# ComK minibinder: round-by-round design notes

The residue to know first at this site is a tyrosine. It sits in a loop of the competence protein ComK from Bacillus, the transcription factor that switches on DNA uptake, and in the starting model four side chains of the binder gather round it. The binder is a 65-residue minibinder, and the target chain may be only one domain of the full protein.

Target, ComK: MKVKDKYIIHADSLALLPYFNEDGDLFTIVIERNRHFQIRKSPKRIILDNCHFHGYTLKEKLAAAREVLLQQHTPVCISAYFKLCFFPSKSIEAEDCYWFSQRGVKQITPHERGCVIVLVNGKKILIEKSPKQLAQLFKNATDLLYSFGTWQDKLGTRPYIAEDHSSYEDTNDNSKEDDSEW

Starting binder: DAIREARKLAAAMLKKTTDRDTRVFLLFVQQQFAGARFFRKSGERGYLEEIARKALRIIREIEKQ

Here is the predicted structure of the unmutated complex.
């Protein structure tokens, strides 16, 4: 598996899993629809960097979501236009926090020690949180995207068609050391 | 350009506005255009600029009140 230190979230990004290497460094296993690989950054660092890439700080994204949802424990909508919204499994300050794409969730099922989140690619991840609690975090991400989608409809414009941004994954793979510009 | 102006005016109005519905709209304007730079050469840029012009008309009407 090729190890990278830059990752741009896109429509096929499903989950960011915390991973501690042999030396205790916190990295991320990225689950995409058709592949997985390691990034030499924490899940929170990936979220923070992607917020900045889209023009806002993580703090600004959280404040906006809190105001829209009237809740304290909010998802992070990295891009409303591309419908890229991730929710954390627990406090974002926790090193064992998982992050899941709203569009990547197929279902959440009970498990003896919490729940299993099933991703749209069939991958199953055990989370030590009640299914009700995790489902609420997922619902908050859905509600945030719906709220922005309502305004999109009110402006009377066609919805964005995802076909035109498949190149985001190419950017992650084609980010050669000296030639990418955003 | 309409996208940059819409984001800028929305940010300015968020400092003055207390009405919740207006604030949710202004936050939507900010979030909608966060990724606009990816579409410098595509028809998606023209689509985003059309949305931005519509949003600007609404913001300016709110500002007059």
């Amino acid at each position: 598996m090729k190890v990278k230190d830059k990752y741009i979230i896109h429509a096929d990004s499903l989950a960011l899993l915390p991973y501690f290497n042999e030396d205790g460094d916190l990295f991320t296993i990225v689950i995409e629809r058709n592949r997985h690989f390691q990034i030499r950054k924490s899940p929170k660092r990936i979220i923070l960097d992607n917020c900045h890439f889209h023009g806002y700080t993580l703090k600004e994204k959280l404040a906006a979501a809190r105001e829209v949802l009237l809740q304290q424990h909010t998802p992070v909508c990295i891009s409303a236009y591309f419908k890229l919204c991730f929710f954390p499994s627990k406090s974002i300050e926790a090193e064992d926090c998982y992050w899941f794409s709203q569009r990547g969730v197929k279902q959440i099922t009970p498990h003896e020690r919490g729940c299993v989140i099933v991703l749209v690619n069939g991958k199953k991840i055990l989370i030590e949180k009640s299914p009700k609690q995790l489902a609420q975090l997922f619902k908050n991400a859905t509600d945030l995207l719906y709220s922005f989608g309502t305004w999109q409809d009110k402006l009377g414009t066609r919805p964005y068609i995802a076909e035109d941004h498949s190149s985001y994954e190419d950017t992650n793979d084609n980010s050669k050391e000296d030639d990418s510009e955003w | 350009d309409a996208i940059r102006e819409a984001r800028k005016l929305a940010a300015a109005m968020l400092k003055k506005t207390t009405d919740r519905d207006t604030r949710v709209f202004l936050l939507f304007v900010q979030q909608q255009f966060a990724g606009a730079r990816f579409f410098r050469k595509s028809g998606e840029r023209g689509y985003l600029e059309e949305i931005a012009r519509k949003a600007l008309r609404i913001i300016r009407e709110i500002e007059k009140q």

The tyrosine is Y81 of the target. Around it lie helix residues, among them K61, A64, E67, F148, W151 and Q152, and loop residues such as Y56, F82, T157 and R158. The binder meets them mostly with its helix 2. There R23 pairs with E67, F28 lies against F148 and W151, Q31 reaches K61, and F38 fits against F53, H54 and F82. Helix 3 adds E44, Y47, L48, I51 and K54.

Nothing here has been tried at the bench: the structures and the outcomes alike are computed, and whether any of these designs really binds is unknown. Each round makes one swap in the template, meaning the best design so far, and a swap is carried forward only if the result is predicted to beat that template.

1. Round 1 is L48M, on helix 3. The modelled interaction is about as strong as before, so the template stays as it is. L48 rests against the target's Y81, and M48 does the same. Nearby, the binder's I51 picks up a contact with G156. Leucine and methionine are both nonpolar and similar in bulk, which probably explains why little changes.

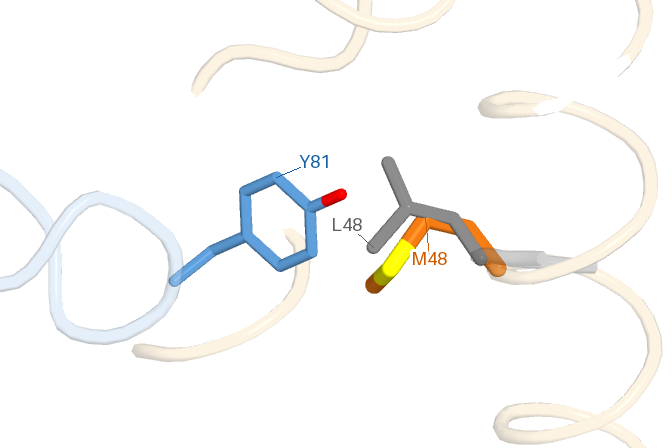
Close-up of L48M beside target residue Y81, with the old side chain in gray, the new one in orange and the target in blue. The close-ups each come from a single predicted structure, whose polar contacts are dashed; the text goes by what most predictions agree on, which may be fewer bonds.

2. Round 2 is Y47W, also on helix 3. It is expected to leave affinity roughly unchanged, and it is not kept. Y47 touches T157 and R158 of the target, and its side chain hydrogen-bonds to the backbone of R158. W47 gives up that bond and the T157 contact, but stays on R158 and reaches Y81. I51 loses T157 too. The larger aromatic surface may make up for the lost bond.

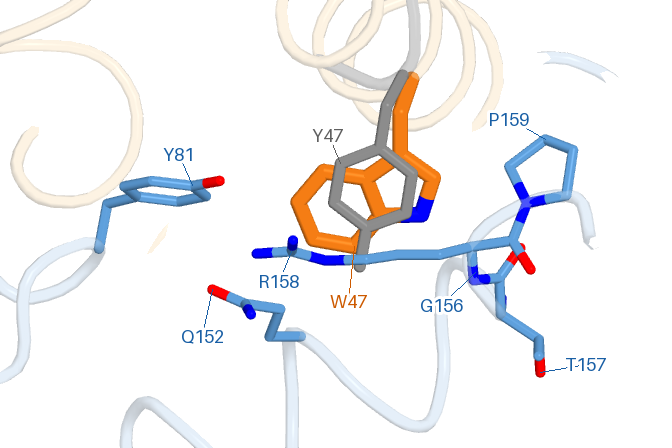
Close-up of Y47W near target residues Y81, Q152, G156, T157, R158 and P159, with the old binder laid onto the new pose.

3. Round 3 is F38M, towards the end of helix 2. Predicted affinity barely moves, and the template keeps its phenylalanine. F38 sits against F53, H54 and F82 of the target. M38 holds on to F53 and H54 and trades F82 for Y168, while Y47 elsewhere loses T157. Methionine is not aromatic, but it is long and nonpolar, and that may be enough for this patch.

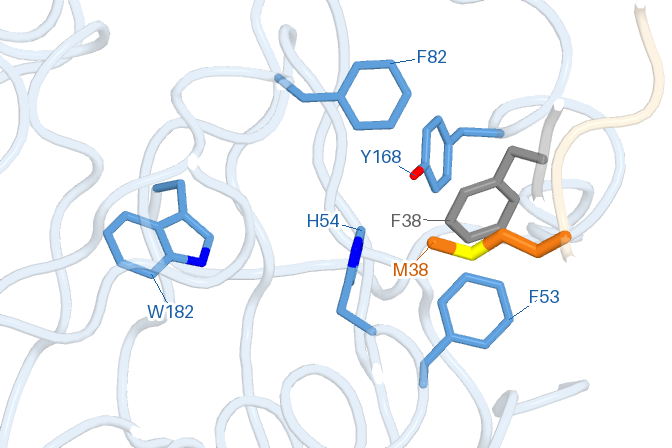
Close-up of F38M near target residues F53, H54, F82, Y168 and W182.

4. Round 4 is R7F, on helix 1, at the edge of the interface. The modelled interaction holds level, neither clearly stronger nor weaker, and the swap is dropped. R7 only grazes the target's G55 and Y56, whereas F7 settles against Y56. Q31 also gains Y56, and Y47 and I51 both exchange T157 for G156. The new aromatic contact looks real in the model, yet it brings no predicted benefit, and the contacts don't say why.

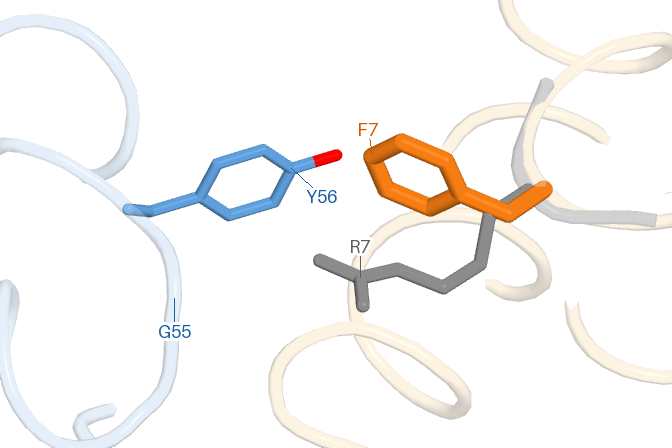
Close-up of R7F near target residues G55 and Y56.

5. Round 5 is L27M, in the middle of helix 2. This one is expected to reduce affinity, and the template is unchanged. L27 lies against A64 and E67 on a helix of the target. With M27 the model finds no placement it can be sure of, so there is no new set of contacts to compare. The loss therefore can't be traced to any particular contact, even though the two side chains are chemically alike.

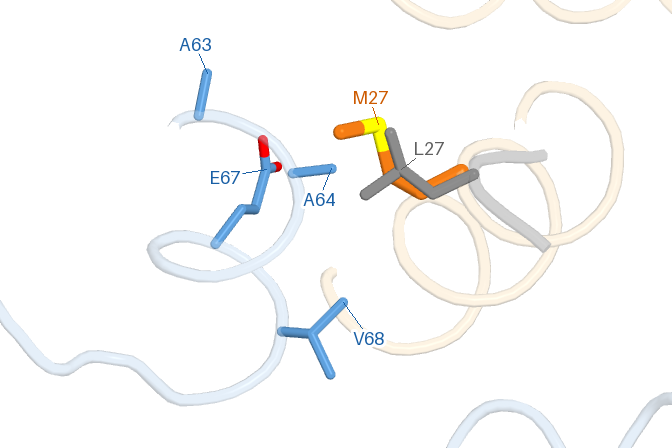
Close-up of L27M near target residues A63, A64, E67 and V68.

6. Round 6 is G35A, on helix 2. The modelled interaction gets much stronger, and A35 becomes part of the template. G35 has no side chain and comes only loosely near H54. A35 rests on the target's Y81. Around it, Q32 adds packing against Q152 to its hydrogen bond there, and E44 now lies against Y81 as well as bonding to it. The likely reason is that the added methyl group gives Y81 a nonpolar surface to sit on.

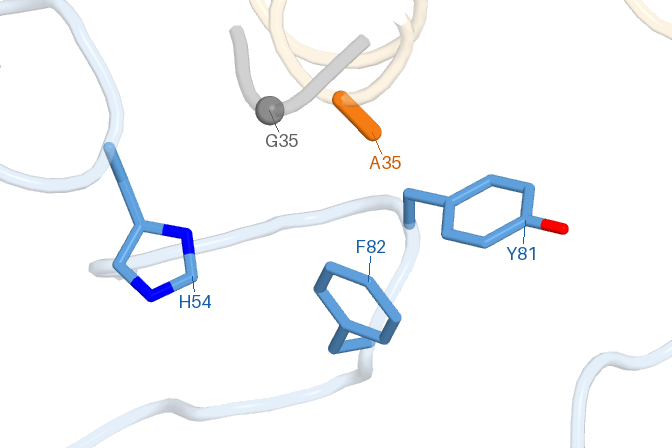
Close-up of G35A near target residues H54, Y81 and F82.

7. Round 7 is I58R, far along helix 3. It is expected to reduce affinity, so I58 stays. I58 makes only slight contact with the target's W151 and L155, and R58 actually lies more firmly against W151. Away from the swap, Q32 loses its packing on Q152 and F39 loses Y160. The local contact improves while the prediction worsens, so what happens at position 58 itself doesn't explain the result.

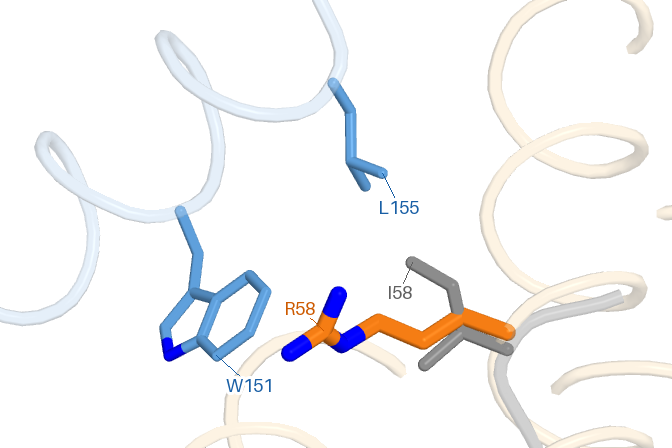
Close-up of I58R on the G35A template, near target residues W151 and L155.

8. Round 8 is Q30E, on helix 2. The modelled interaction gets far weaker, and the template keeps Q30. The binder's backbone at this position hydrogen-bonds to the target's Y56, and it still does so with E30 in place. Q31 next door gains Y56 but lets go of F148. Those shifts are small beside the predicted loss. The swap's main chemical change is a negative charge where there was none, and that may be the cause.

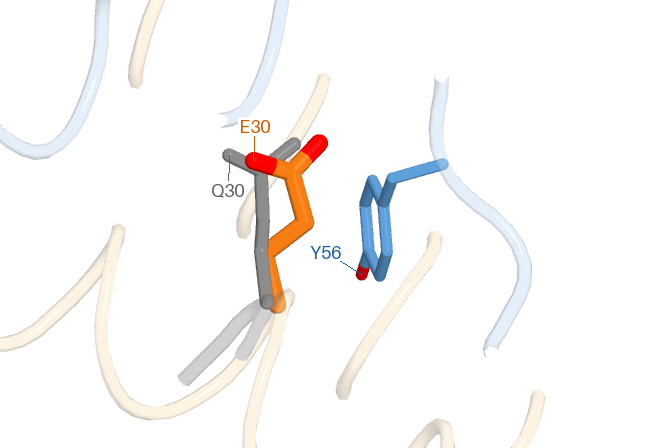
Close-up of Q30E near target residue Y56.

9. Round 9 is E44L, near the start of helix 3. It is expected to reduce affinity greatly, and E44 remains. E44 hydrogen-bonds to the target's Y81 and packs against it. L44 has only a glancing touch on Y81 and Y160, and Y47 loses its contact with R158. Leucine can't form a side-chain hydrogen bond, so losing the polar partner of Y81 is the probable reason.

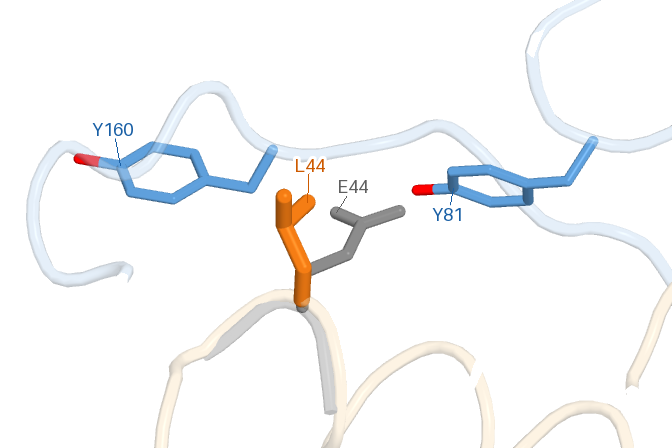
Close-up of E44L near target residues Y81 and Y160, with the old binder laid onto the new pose.

10. Round 10 is G43E, one residue before E44. Predicted affinity stays about where it was, and G43 is retained. Neither G43 nor E43 has a lasting contact with the target. Elsewhere, the side chain of K54 gains a hydrogen bond to the backbone of L155, and F39 loses Y160. A side chain that meets nothing would be expected to matter little, which fits.

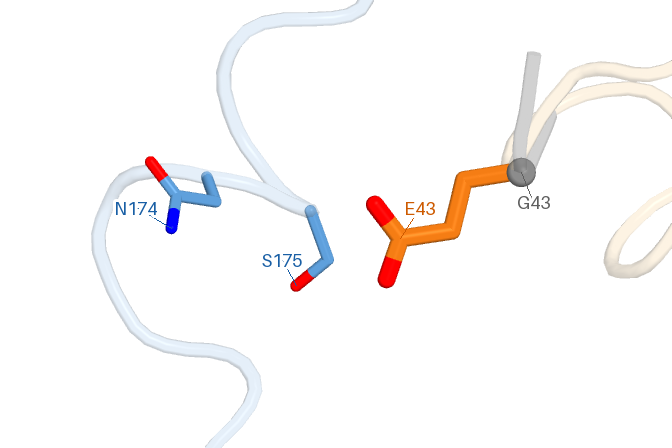
Close-up of G43E near target residues N174 and S175, with the old binder laid onto the new pose.

11. Round 11 is R40Y, in the loop after helix 2. The modelled interaction weakens, and the template goes on with R40. In the template R40 forms a salt bridge with the target's E177 and packs against it. Y40 finds no steady partner, although K54 gains its bond to the backbone of L155. Tyrosine carries no positive charge to pair with E177, which probably accounts for the loss.

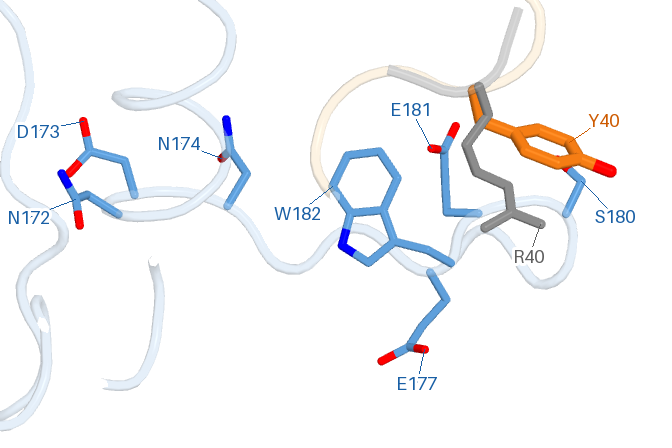
Close-up of R40Y near target residues N172, D173, N174, E177, S180, E181 and W182.

12. Round 12 is F38T, back at the position of round 3. Affinity is expected to drop sharply, and F38 stays in place. T38 still touches F53 and H54 of the target but no longer reaches F82. The whole pose shifts as well: Q32 loses its hydrogen bond to Q152, F39 loses Y160, and Y47 bonds to the backbone of T157. Threonine is smaller and more polar than phenylalanine or methionine, so it probably fills this greasy patch poorly.

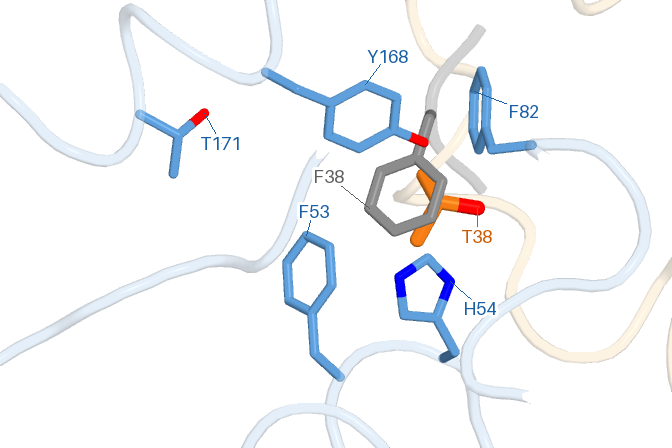
Close-up of F38T near target residues F53, H54, F82, Y168 and T171.

13. Round 13 is Q32F, on helix 2. It is expected to enhance affinity, a plain gain, and F32 joins A35 in the template. Q32 packs on Y81 and Q152 and hydrogen-bonds to Q152. F32 gives up the bond, keeps both neighbours and adds A80. K54 gains its bond to the backbone of L155, while F39 loses Y160 and I51 loses T157. The larger nonpolar ring beside A80 and Y81 probably outweighs the missing hydrogen bond.

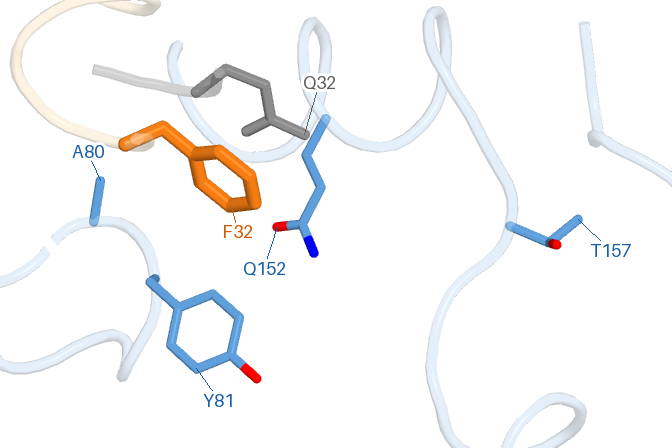
Close-up of Q32F near target residues A80, Y81, Q152 and T157.

14. Round 14 is R23M, early in helix 2. The modelled interaction gets weaker, so R23 is kept. R23 forms a salt bridge with the target's E67 and packs along it. M23 hardly meets E67, and L27 loses its own contact with that residue. Methionine has no charge to offer an acidic partner, which is the likely reason.

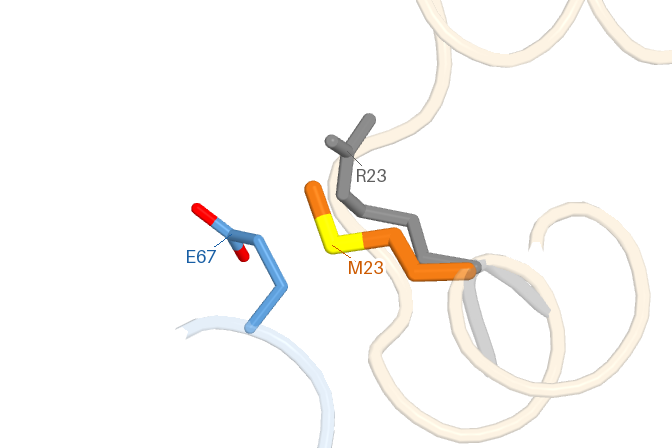
Close-up of R23M near target residue E67, with the old binder laid onto the new pose.

15. Round 15 is I58R again, now in a template that carries F32. This time predicted affinity is essentially unchanged, and I58 stays. The local picture matches round 7: I58 has slight contact with W151 and L155, and R58 lies against W151. What differs is the rest of the interface, where no other contacts change. The effect of this swap seems to depend on its surroundings, though the contacts don't show how.

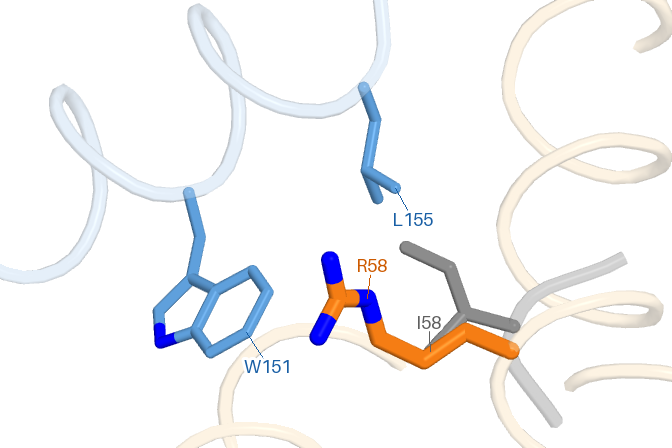
Close-up of I58R on the G35A/Q32F template, near target residues W151 and L155.

16. Round 16 is R20L, at the start of helix 2. The modelled interaction is no stronger and no weaker to speak of, and R20 remains. The side chain of R20 hydrogen-bonds to the backbone of V68 and packs on L70. L20 loses the bond and keeps L70. Leucine is a good nonpolar match for another leucine, and that may balance the loss.

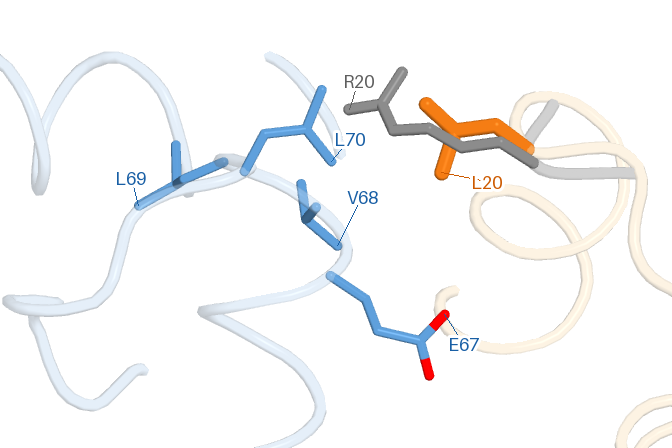
Close-up of R20L near target residues E67, V68, L69 and L70.

17. Round 17 is F38E, a third swap at this position. It is expected to reduce affinity severely, and F38 is kept. E38 retains F82 but loses F53 and H54. The disturbance spreads: F28 loses L155, A35 loses Y81 and R37 loses H54, against new contacts from L27 to V68, Q30 to Y56 and Q31 to A64. A charged side chain is probably a poor match for a patch this rich in aromatic rings.

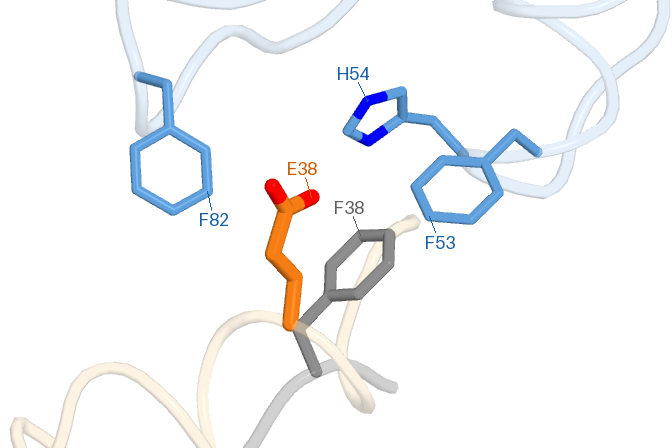
Close-up of F38E near target residues F53, H54 and F82.

18. Round 18 is Q31M, in the middle of helix 2. The modelled interaction becomes much weaker, and Q31 stays. Q31 hydrogen-bonds to the target's K61 and packs on K61 and F148. For M31 the model offers no placement it can stand behind, so new contacts can't be read. Methionine could not replace the hydrogen bond to K61, which may be part of the loss.

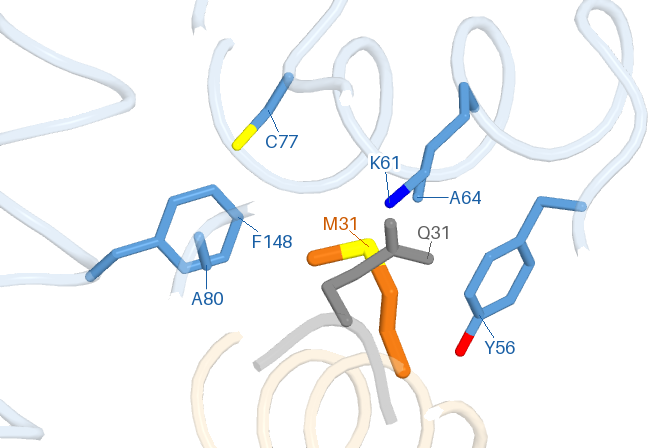
Close-up of Q31M near target residues Y56, K61, A64, C77, A80 and F148.

The best design overall is the template from round 13, the starting binder with G35A/Q32F. It is predicted to bind far more strongly than the start, and its modelled interface is a confident one.

Final binder: DAIREARKLAAAMLKKTTDRDTRVFLLFVQQFFAAARFFRKSGERGYLEEIARKALRIIREIEKQ

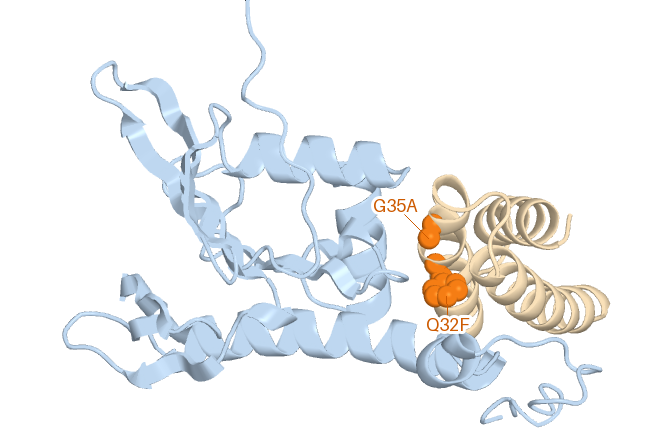
The whole final complex, with the target in pale blue, the binder in pale orange and the side chains that differ from the start as orange spheres.

What does this target want from a binder? The predictions favor a helix that lays nonpolar side chains around Y81 and polar ones at a few fixed points. Beside Y81, a small alanine at 35 and an aromatic phenylalanine at 32 are the two gains, each seen in its own round. E44 supplies the polar partner for Y81, and leucine there is predicted to cost a great deal.

Position 38 faces F53, H54 and F82 and needs a large nonpolar side chain. Phenylalanine and methionine come out level, while threonine and glutamate are both strongly disfavored. At the acidic spots, the predictions favor positive charge: R23 opposite E67 and R40 opposite E177. Q31, which bonds to K61, and L27, against A64 and E67, are also best left alone, though each rests on a single swap whose pose is unclear. Q30 should stay neutral as far as its one swap shows.

Other positions look more forgiving. L48M, Y47W, R20L, R7F and G43E change little, so new contacts there, or the loss of a single hydrogen bond, need not shift the prediction. I58R is weaker in one template and neutral in another, so it offers no clear lesson. F25, F28 and K54 also touch the target in the final model, but no swap probes them, and their importance remains open.